The target is a bacterial tetratricopeptide repeat protein.

Target sequence: MIKTDPENALFHYMLGLEYLKAEHSGKAVEPLRESIRIKPDYSAAYRELGKALEKEEQTSEAIEIYEKGIDVAEEQGDLQTAKEMRVFVKRLHKK

Starting nanobody, numbered sequentially along the chain: QVQLQESGGGLVQPGGSLRLSCAASGSTSGIVLMGWYRQAPGKQRELVAAIISSGITAYADSVKGRFTISRDNAKNTVYLQMNSLKPEDTAVYYCTAYDRRTEKTYWGQGTQVTVSS

Folding the sequences together gives this model.
């Protein structure tokens, strides 16, 4: 119960970032999914989840997450994050 | 196994500043994320700011540009510099720490911040 706060998308996002920085990308996936579940309009969480999925070689799912994240970022007016994910999707399609 | 002690709360006028401190003691080697939550009367607790061991920070939208979180890794202490304080910042502020090794989140007892004329 104290371990998680369901209204706290930011906490789960930061935990996911810590796992990515520690090169534990597999462990980053669930916190980042939880961040998105709590706050579906959290553009940065889609970007980081996509990165975690890429590092886990789950390319198809990474593309799906990035594409959803692009839509979210544009709706939120976060054009910079949308641009980043468009670049990532384009790169992954050339593979 | 981890104890968190907050300090620095108090009464301040709108537009003023406060600096909160939170020192972690005990078995601290696994702490990889520290942060601040706040809870105002009758409201849900919300995360205000967080910092990971590499120094990357994140903030709630309501405090961006006014609050700065920082960490002294040698002392296992996190700070929250709160500037341009508003009455809506009035709350009990809780320090938190996440230990990757035990997968537990630890909480301080809280420190009251009151912003009022």
């Amino acid at each position: 119960m104290i371990k998680t706060d369901p209204e706290n998308a930011l906490f789960h996002y930061m935990l996911g970032l810590e796992y990515l920085k520690a090169e534990h990308s597999g462990k980053a996936v669930e916190p980042l999914r939880e961040s998105i579940r709590i706050k579906p309009d959290y553009s940065a969480a889609y970007r980081e989840l996509g990165k975690a999925l890429e590092k886990e070689e789950q390319t198809s799912e990474a593309i799906e997450i990035y594409e959803k994240g692009i839509d979210v970022a544009e709706e939120q007016g976060d054009l910079q994050t949308a641009k980043e994910m468009r670049v990532f999707v384009k790169r992954l399609h050339k593979k | 196994q981890v104890q968190l002690q907050e300090s620095g709360g108090g009464l301040v006028q709108p537009g003023g500043s406060l600096r909160l401190s939170c020192a972690a003691s005990g078995s601290t080697s696994g702490i990889v994320l520290m942060g601040w939550y706040r809870q105002a009367p009758g409201k849900q607790r919300e995360l205000v700011a967080a910092i990971i061991s590499s120094g990357i920070t994140a903030y709630a939208d309501s405090v961006k540009g006014r609050f700065t979180i920082s960490r002294d890794n040698a002392k296992n202490t996190v700070y929250l510099q709160m500037n341009s304080l508003k009455p809506e910042d009035t709350a009990v502020y809780y320090c938190t720490a996440y230990d990757r090794r035990t997968e537990k989140t630890y909480w301080g007892q809280g420190t009251q911040v009151t912003v009022s004329s």

All structures and outcomes here are computed predictions, untested by experiment.

Under the L33G/T105S variant, interaction with the target is predicted to be essentially unaffected. The mutations remove a leucine side chain from CDR1 and trim a threonine in CDR3. Neither binder is placed reliably on the target, so there are no contacts to compare. The starting sequence remains the template, the best design so far, on which the next variant is built.

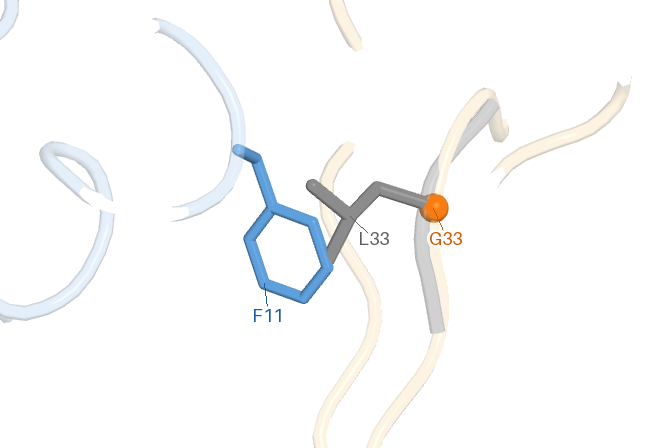
L33G near target F11, with the old binder laid onto the new pose; old side chains are gray, new ones orange and target residues blue. Here and below, any dashes link polar atoms that lie close in one sampled model; the discussion ignores those that don't recur across predictions.

After V32I/A58G, the predicted affinity is much higher, and a well-defined complex appears. In CDR1, I32 lies against target E18 and Y19, while G58 in CDR2 only grazes target L10 and M14. The extra carbon of isoleucine may fill out the contact, and glycine may let CDR2 settle closer to the helical surface, but their contributions cannot be separated. Both mutations enter the template.

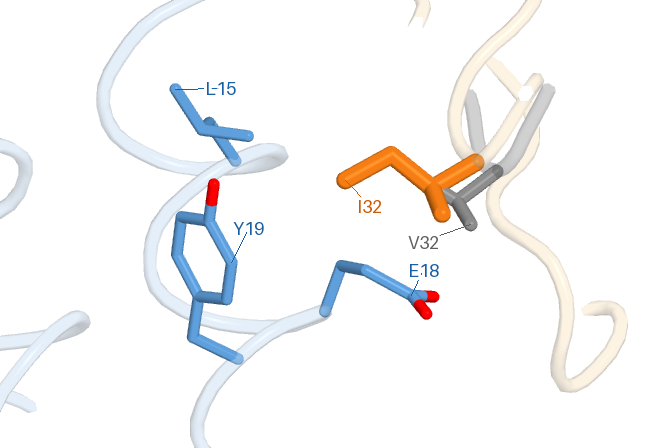
V32I with target L15, E18 and Y19.

Under L33F/Y59L, the computed affinity moves sharply downward. In the template, binder L33 nestles against target F11, M14 and L15, a hydrophobic patch well suited to leucine, whereas Y59 in CDR2 merely brushes target L10. The variant has no dependable pose. A rigid phenyl ring may fit the patch poorly, although the loss of the tyrosine could also matter. The template is unchanged.

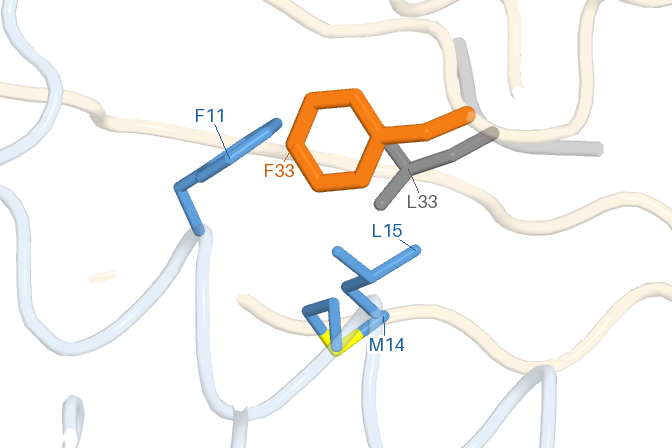
L33F with target F11, M14 and L15.

Under the S53A/I56Y variant, both mutations in CDR2, the modelled interaction is favoured. Where I56 touched target K21, Y56 reaches both L17 and K21 and hydrogen bonds to the lysine. Tyrosine suits such a site, offering a ring to the nonpolar carbons and a hydroxyl to the charged tip.

A53 gives up the serine's side-chain hydrogen bond to target E18 but keeps the backbone bond, and binder S54 now bonds to E18 through both backbone and side chain. Contact with target L15 also passes from binder L33 to I32. The gain may reflect the tyrosine, the rearranged hydrogen bonds or both, and the pair is carried forward.

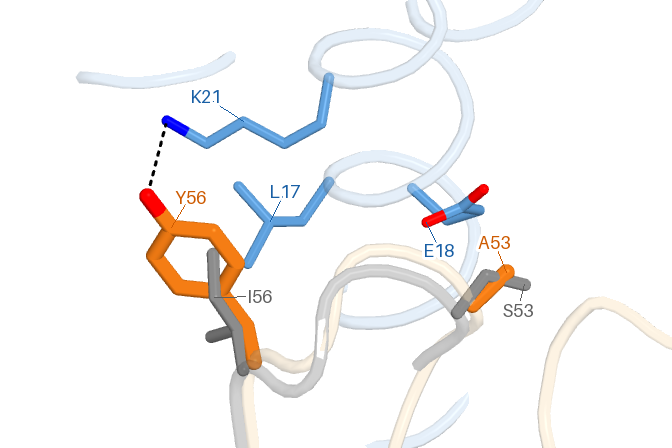
I56Y and S53A with target L17, E18 and K21.

After T57L/G58Y, the expected affinity is much lower. These CDR2 positions had only glancing contacts, T57 with target M14 and G58 with L10 and M14. With both enlarged, the binder no longer finds a reliable placement. A light contact need not mean that there is room for a larger side chain. Neither mutation is kept.

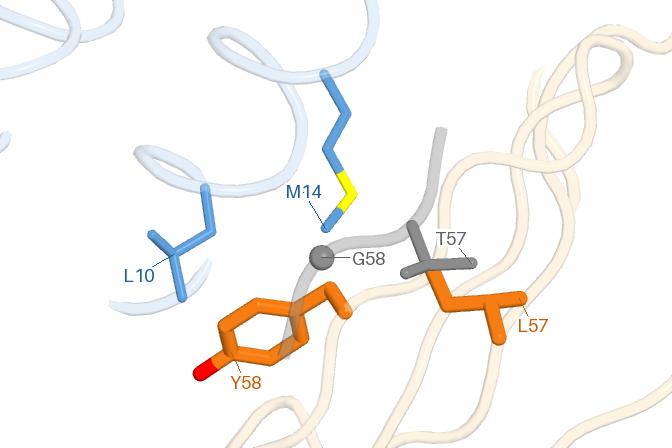
G58Y and T57L with target L10 and M14.

Under L33G/Y59G, the predicted affinity falls steeply. Binder L33 had covered target F11 and M14, and Y59 had skimmed L10. Two glycines remove that nonpolar surface and may loosen the backbone, and the pose becomes uncertain. L33G was also part of a neutral variant earlier, but that template had no defined interface to lose. The present template stands.

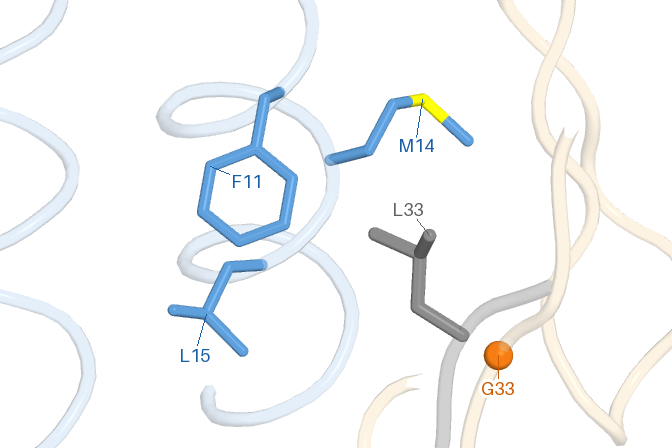
L33G with target F11, M14 and L15, the variant laid onto the earlier design's pose.

Under the I52V/Y56W variant, the computed interaction is disfavoured. In CDR2, I52 spans target M14, L17 and E18, but the shorter valine misses L17. W56 loses the tyrosine's contacts with target L17 and K21, including the hydrogen bond, and only brushes M14. Elsewhere, binder L47 and Y98 lose target F11, L33 regains L15, and Y37 shifts from target D5 to P6 and N8. Poorer coverage of L17, K21 and F11 plausibly explains the decline, and the variant is set aside.

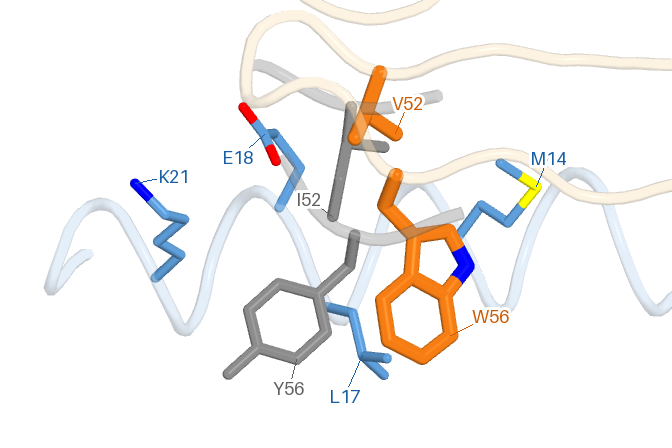
I52V and Y56W with target M14, L17, E18 and K21.

After L33V/T57N, the modelled affinity is far lower. V33 still meets target F11 and M14 and adds L15, while N57 grazes M14 as threonine did. The clearer changes lie elsewhere: binder S54 loses both hydrogen bonds to target E18, and Y37 leaves target D5, although Y56 picks up M14. Either mutation may have disturbed how CDR2 meets the glutamate. The template is retained.

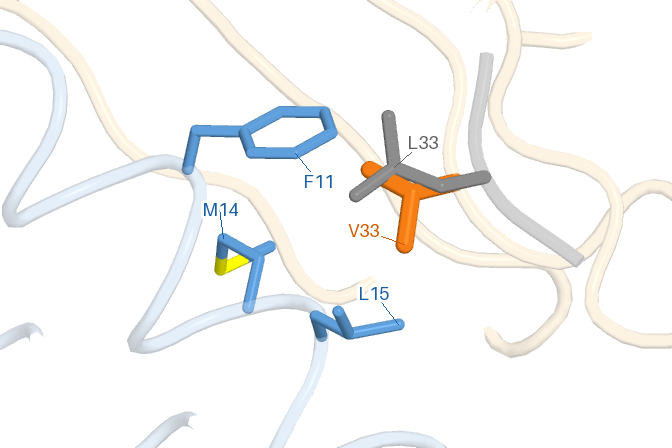
L33V with target F11, M14 and L15.

Under L33V/Y98T, the expected affinity drops a long way. Binder L33 and the CDR3 residue Y98 both rest on target F11, with L33 also covering M14 and Y98 covering L15. Shrinking both leaves no trustworthy pose, perhaps because two short side chains cannot cover this hydrophobic patch. The mutations are discarded.

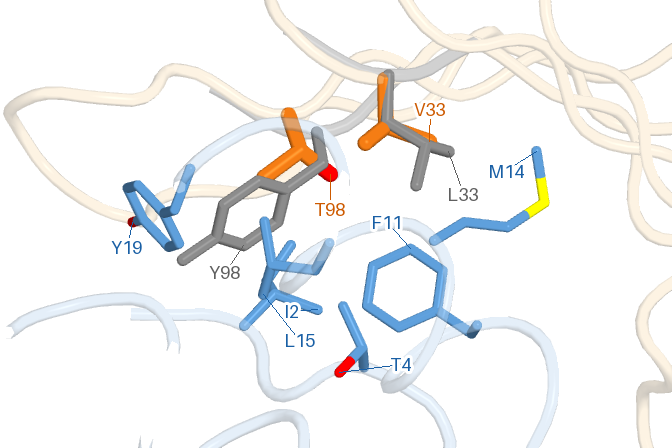
L33V and Y98T with target I2, T4, F11, M14, L15 and Y19.

Under the Y59W/E103L variant, interaction with the target is predicted to be disfavoured. W59 skims target L10 just as tyrosine did, and position 103 in CDR3 makes no lasting contact as either glutamate or leucine. The added hydrophobic surface thus finds no new partner. Binder Y56 loses its hydrogen bond to target K21, which may contribute, though the contacts do not reveal why it breaks. The template stays.

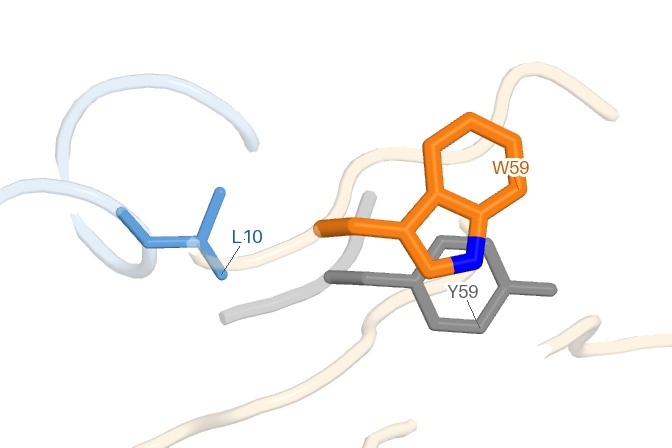
Y59W with target L10.

After L33R/S54I, the computed affinity is much lower, and the binder has no settled position. Arginine brings a charge to the position that faced target F11 and M14. Isoleucine replaces a serine that touched target K21 and bonded twice to E18, and it has no hydroxyl to offer. Either mismatch could be responsible, and neither mutation is kept.

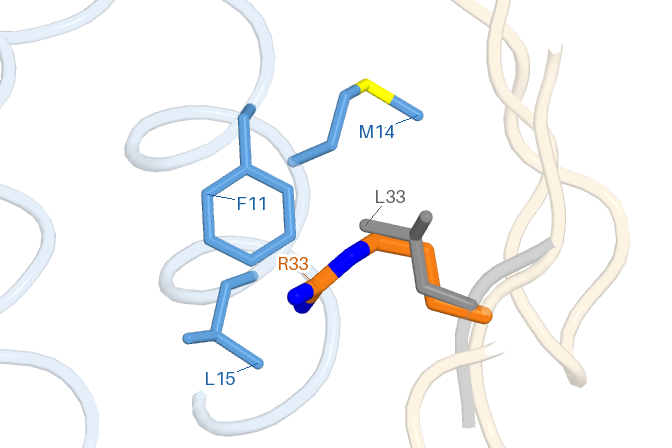
L33R with target F11, M14 and L15, the variant laid onto the earlier design's pose.

Under M34N/T105K, the predicted affinity moves upward. Binder T105 had only fleeting contacts with target I2, T4 and F11, whereas K105 lies against F11, probably using its long hydrocarbon stem to meet the ring. Position 34 in CDR1 has no persistent target contact before or after, but its neighbour L33 regains target L15. Fuller coverage of the hydrophobic patch is a reasonable explanation, though an indirect effect of N34 cannot be excluded. Both mutations join the template.

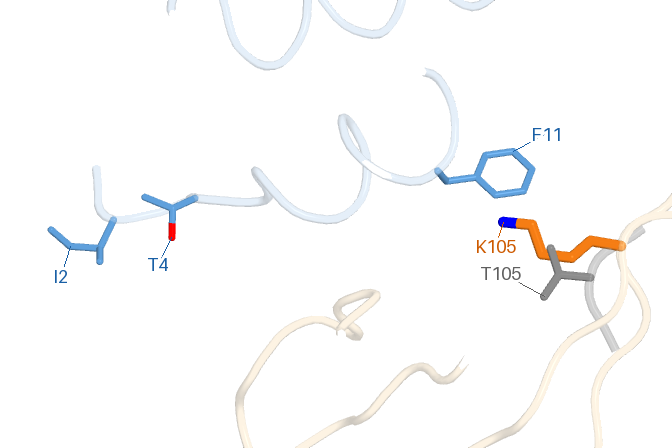
T105K with target I2, T4 and F11.

Under the L33I/G58Y variant, the modelled interaction is strongly disfavoured. I33 retains leucine's contacts with target F11, M14 and L15, and Y58 presses on L10 where glycine only grazed it. However, the binder shifts: framework residue L47 loses target L10 and F11, and I32 loses L15, while Y56 gains M14. The tyrosine may displace the binder, consistent with the earlier variant containing G58Y, but isoleucine's different branching could also contribute. The template is unchanged.

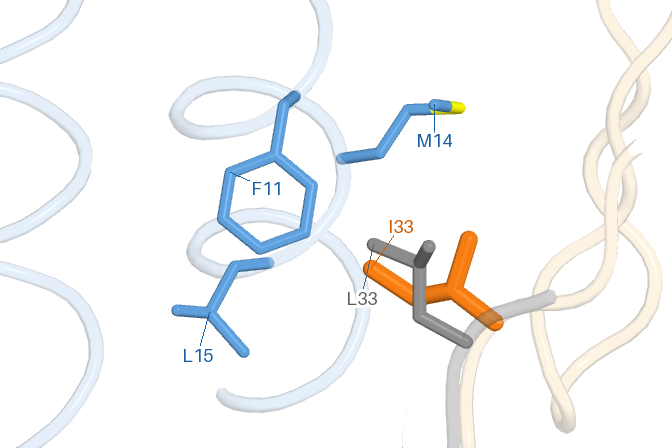
L33I with target F11, M14 and L15.

After L33Y/Y56D, the expected affinity is far lower. D56 keeps contact with target L17 and K21 and replaces the hydrogen bond to the lysine with a salt bridge. Y33 meets target F11 and M14 but not L15, binder A50 loses M14, and S54 loses its side-chain bond to E18. The salt bridge, likely exposed to water, seems unable to offset the poorer fit. The variant is not carried forward.

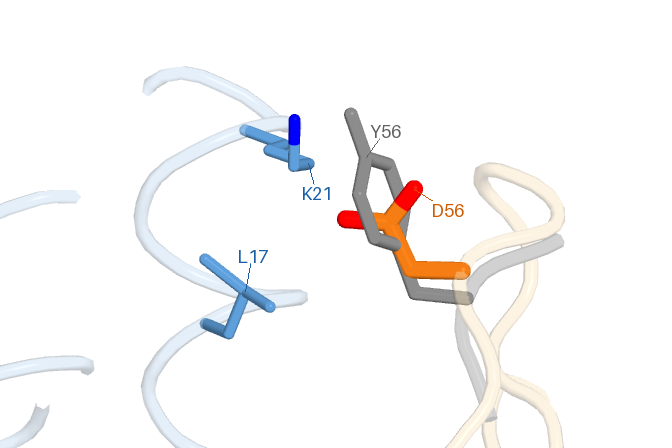
Y56D with target L17 and K21.

Under I52T/Y98H, the computed affinity moves steeply downward. T52 retains target M14 and E18 and adds a hydrogen bond to E18, but loses L17. H98 keeps target L15 but loses F11. Elsewhere, binder Y37 hydrogen bonds to target N8, E103 forms a salt bridge with K27, and Y56 touches M14. These additions apparently do not repay the lost hydrophobic packing, so the template remains.

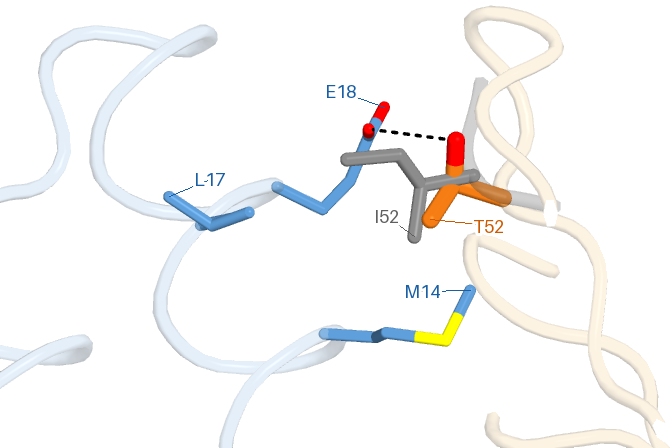
I52T with target M14, L17 and E18.

Under the S54D/Y56R variant, the predicted interaction is heavily disfavoured. D54 still touches target K21 but loses both hydrogen bonds to E18. R56 keeps target L17 but loses K21 altogether. Each mutation puts a charge near a like charge on the target, aspartate by E18 and arginine by K21, so repulsion is a likely cause. Neither is adopted.

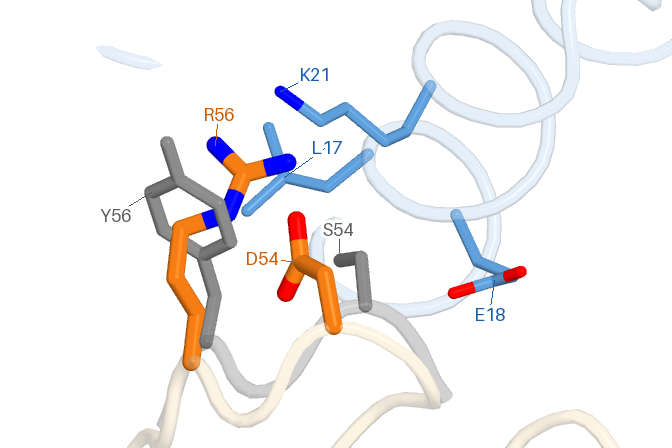
Y56R and S54D with target L17, E18 and K21.

The best design overall carries V32I/M34N/S53A/I56Y/A58G/T105K. It has a confidently modelled interface and is predicted to bind far better than the starting nanobody.

Final sequence: QVQLQESGGGLVQPGGSLRLSCAASGSTSGIILNGWYRQAPGKQRELVAAIIASGYTGYADSVKGRFTISRDNAKNTVYLQMNSLKPEDTAVYYCTAYDRRTEKKYWGQGTQVTVSS

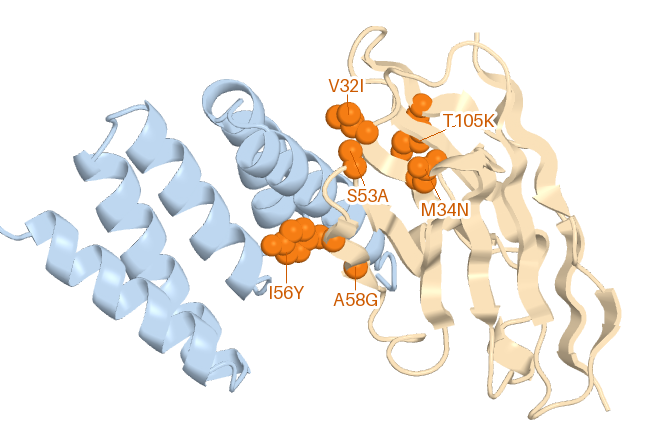
The final complex, with the target pale blue, the binder pale orange and side chains that differ from the start shown as orange spheres.

For this target, the predictions favour close, largely hydrophobic coverage of the helical surface formed by L10, F11, M14, L15, L17 and Y19. On the binder, that means leucine at 33 against target F11, M14 and L15, isoleucine at 32 against L15, E18 and Y19, and isoleucine at 52 across M14, L17 and E18. Binder L47 and A50 complete the surface, while the ring of Y98 and the long side chain of K105 enclose target F11. At the charged edge, neutral hydrogen-bonding residues are preferred: serine at 54 for target E18, and tyrosine at 56 for K21 and nearby L17.

The predictions argue against replacing binder L33, even conservatively, adding bulk at 58, shortening 52 or 98, and placing like charges beside target E18 and K21. Because every mutation was tested in a pair, these preferences are inferences. The recurring pattern is that a new hydrogen bond or salt bridge does not rescue a variant that loses hydrophobic packing.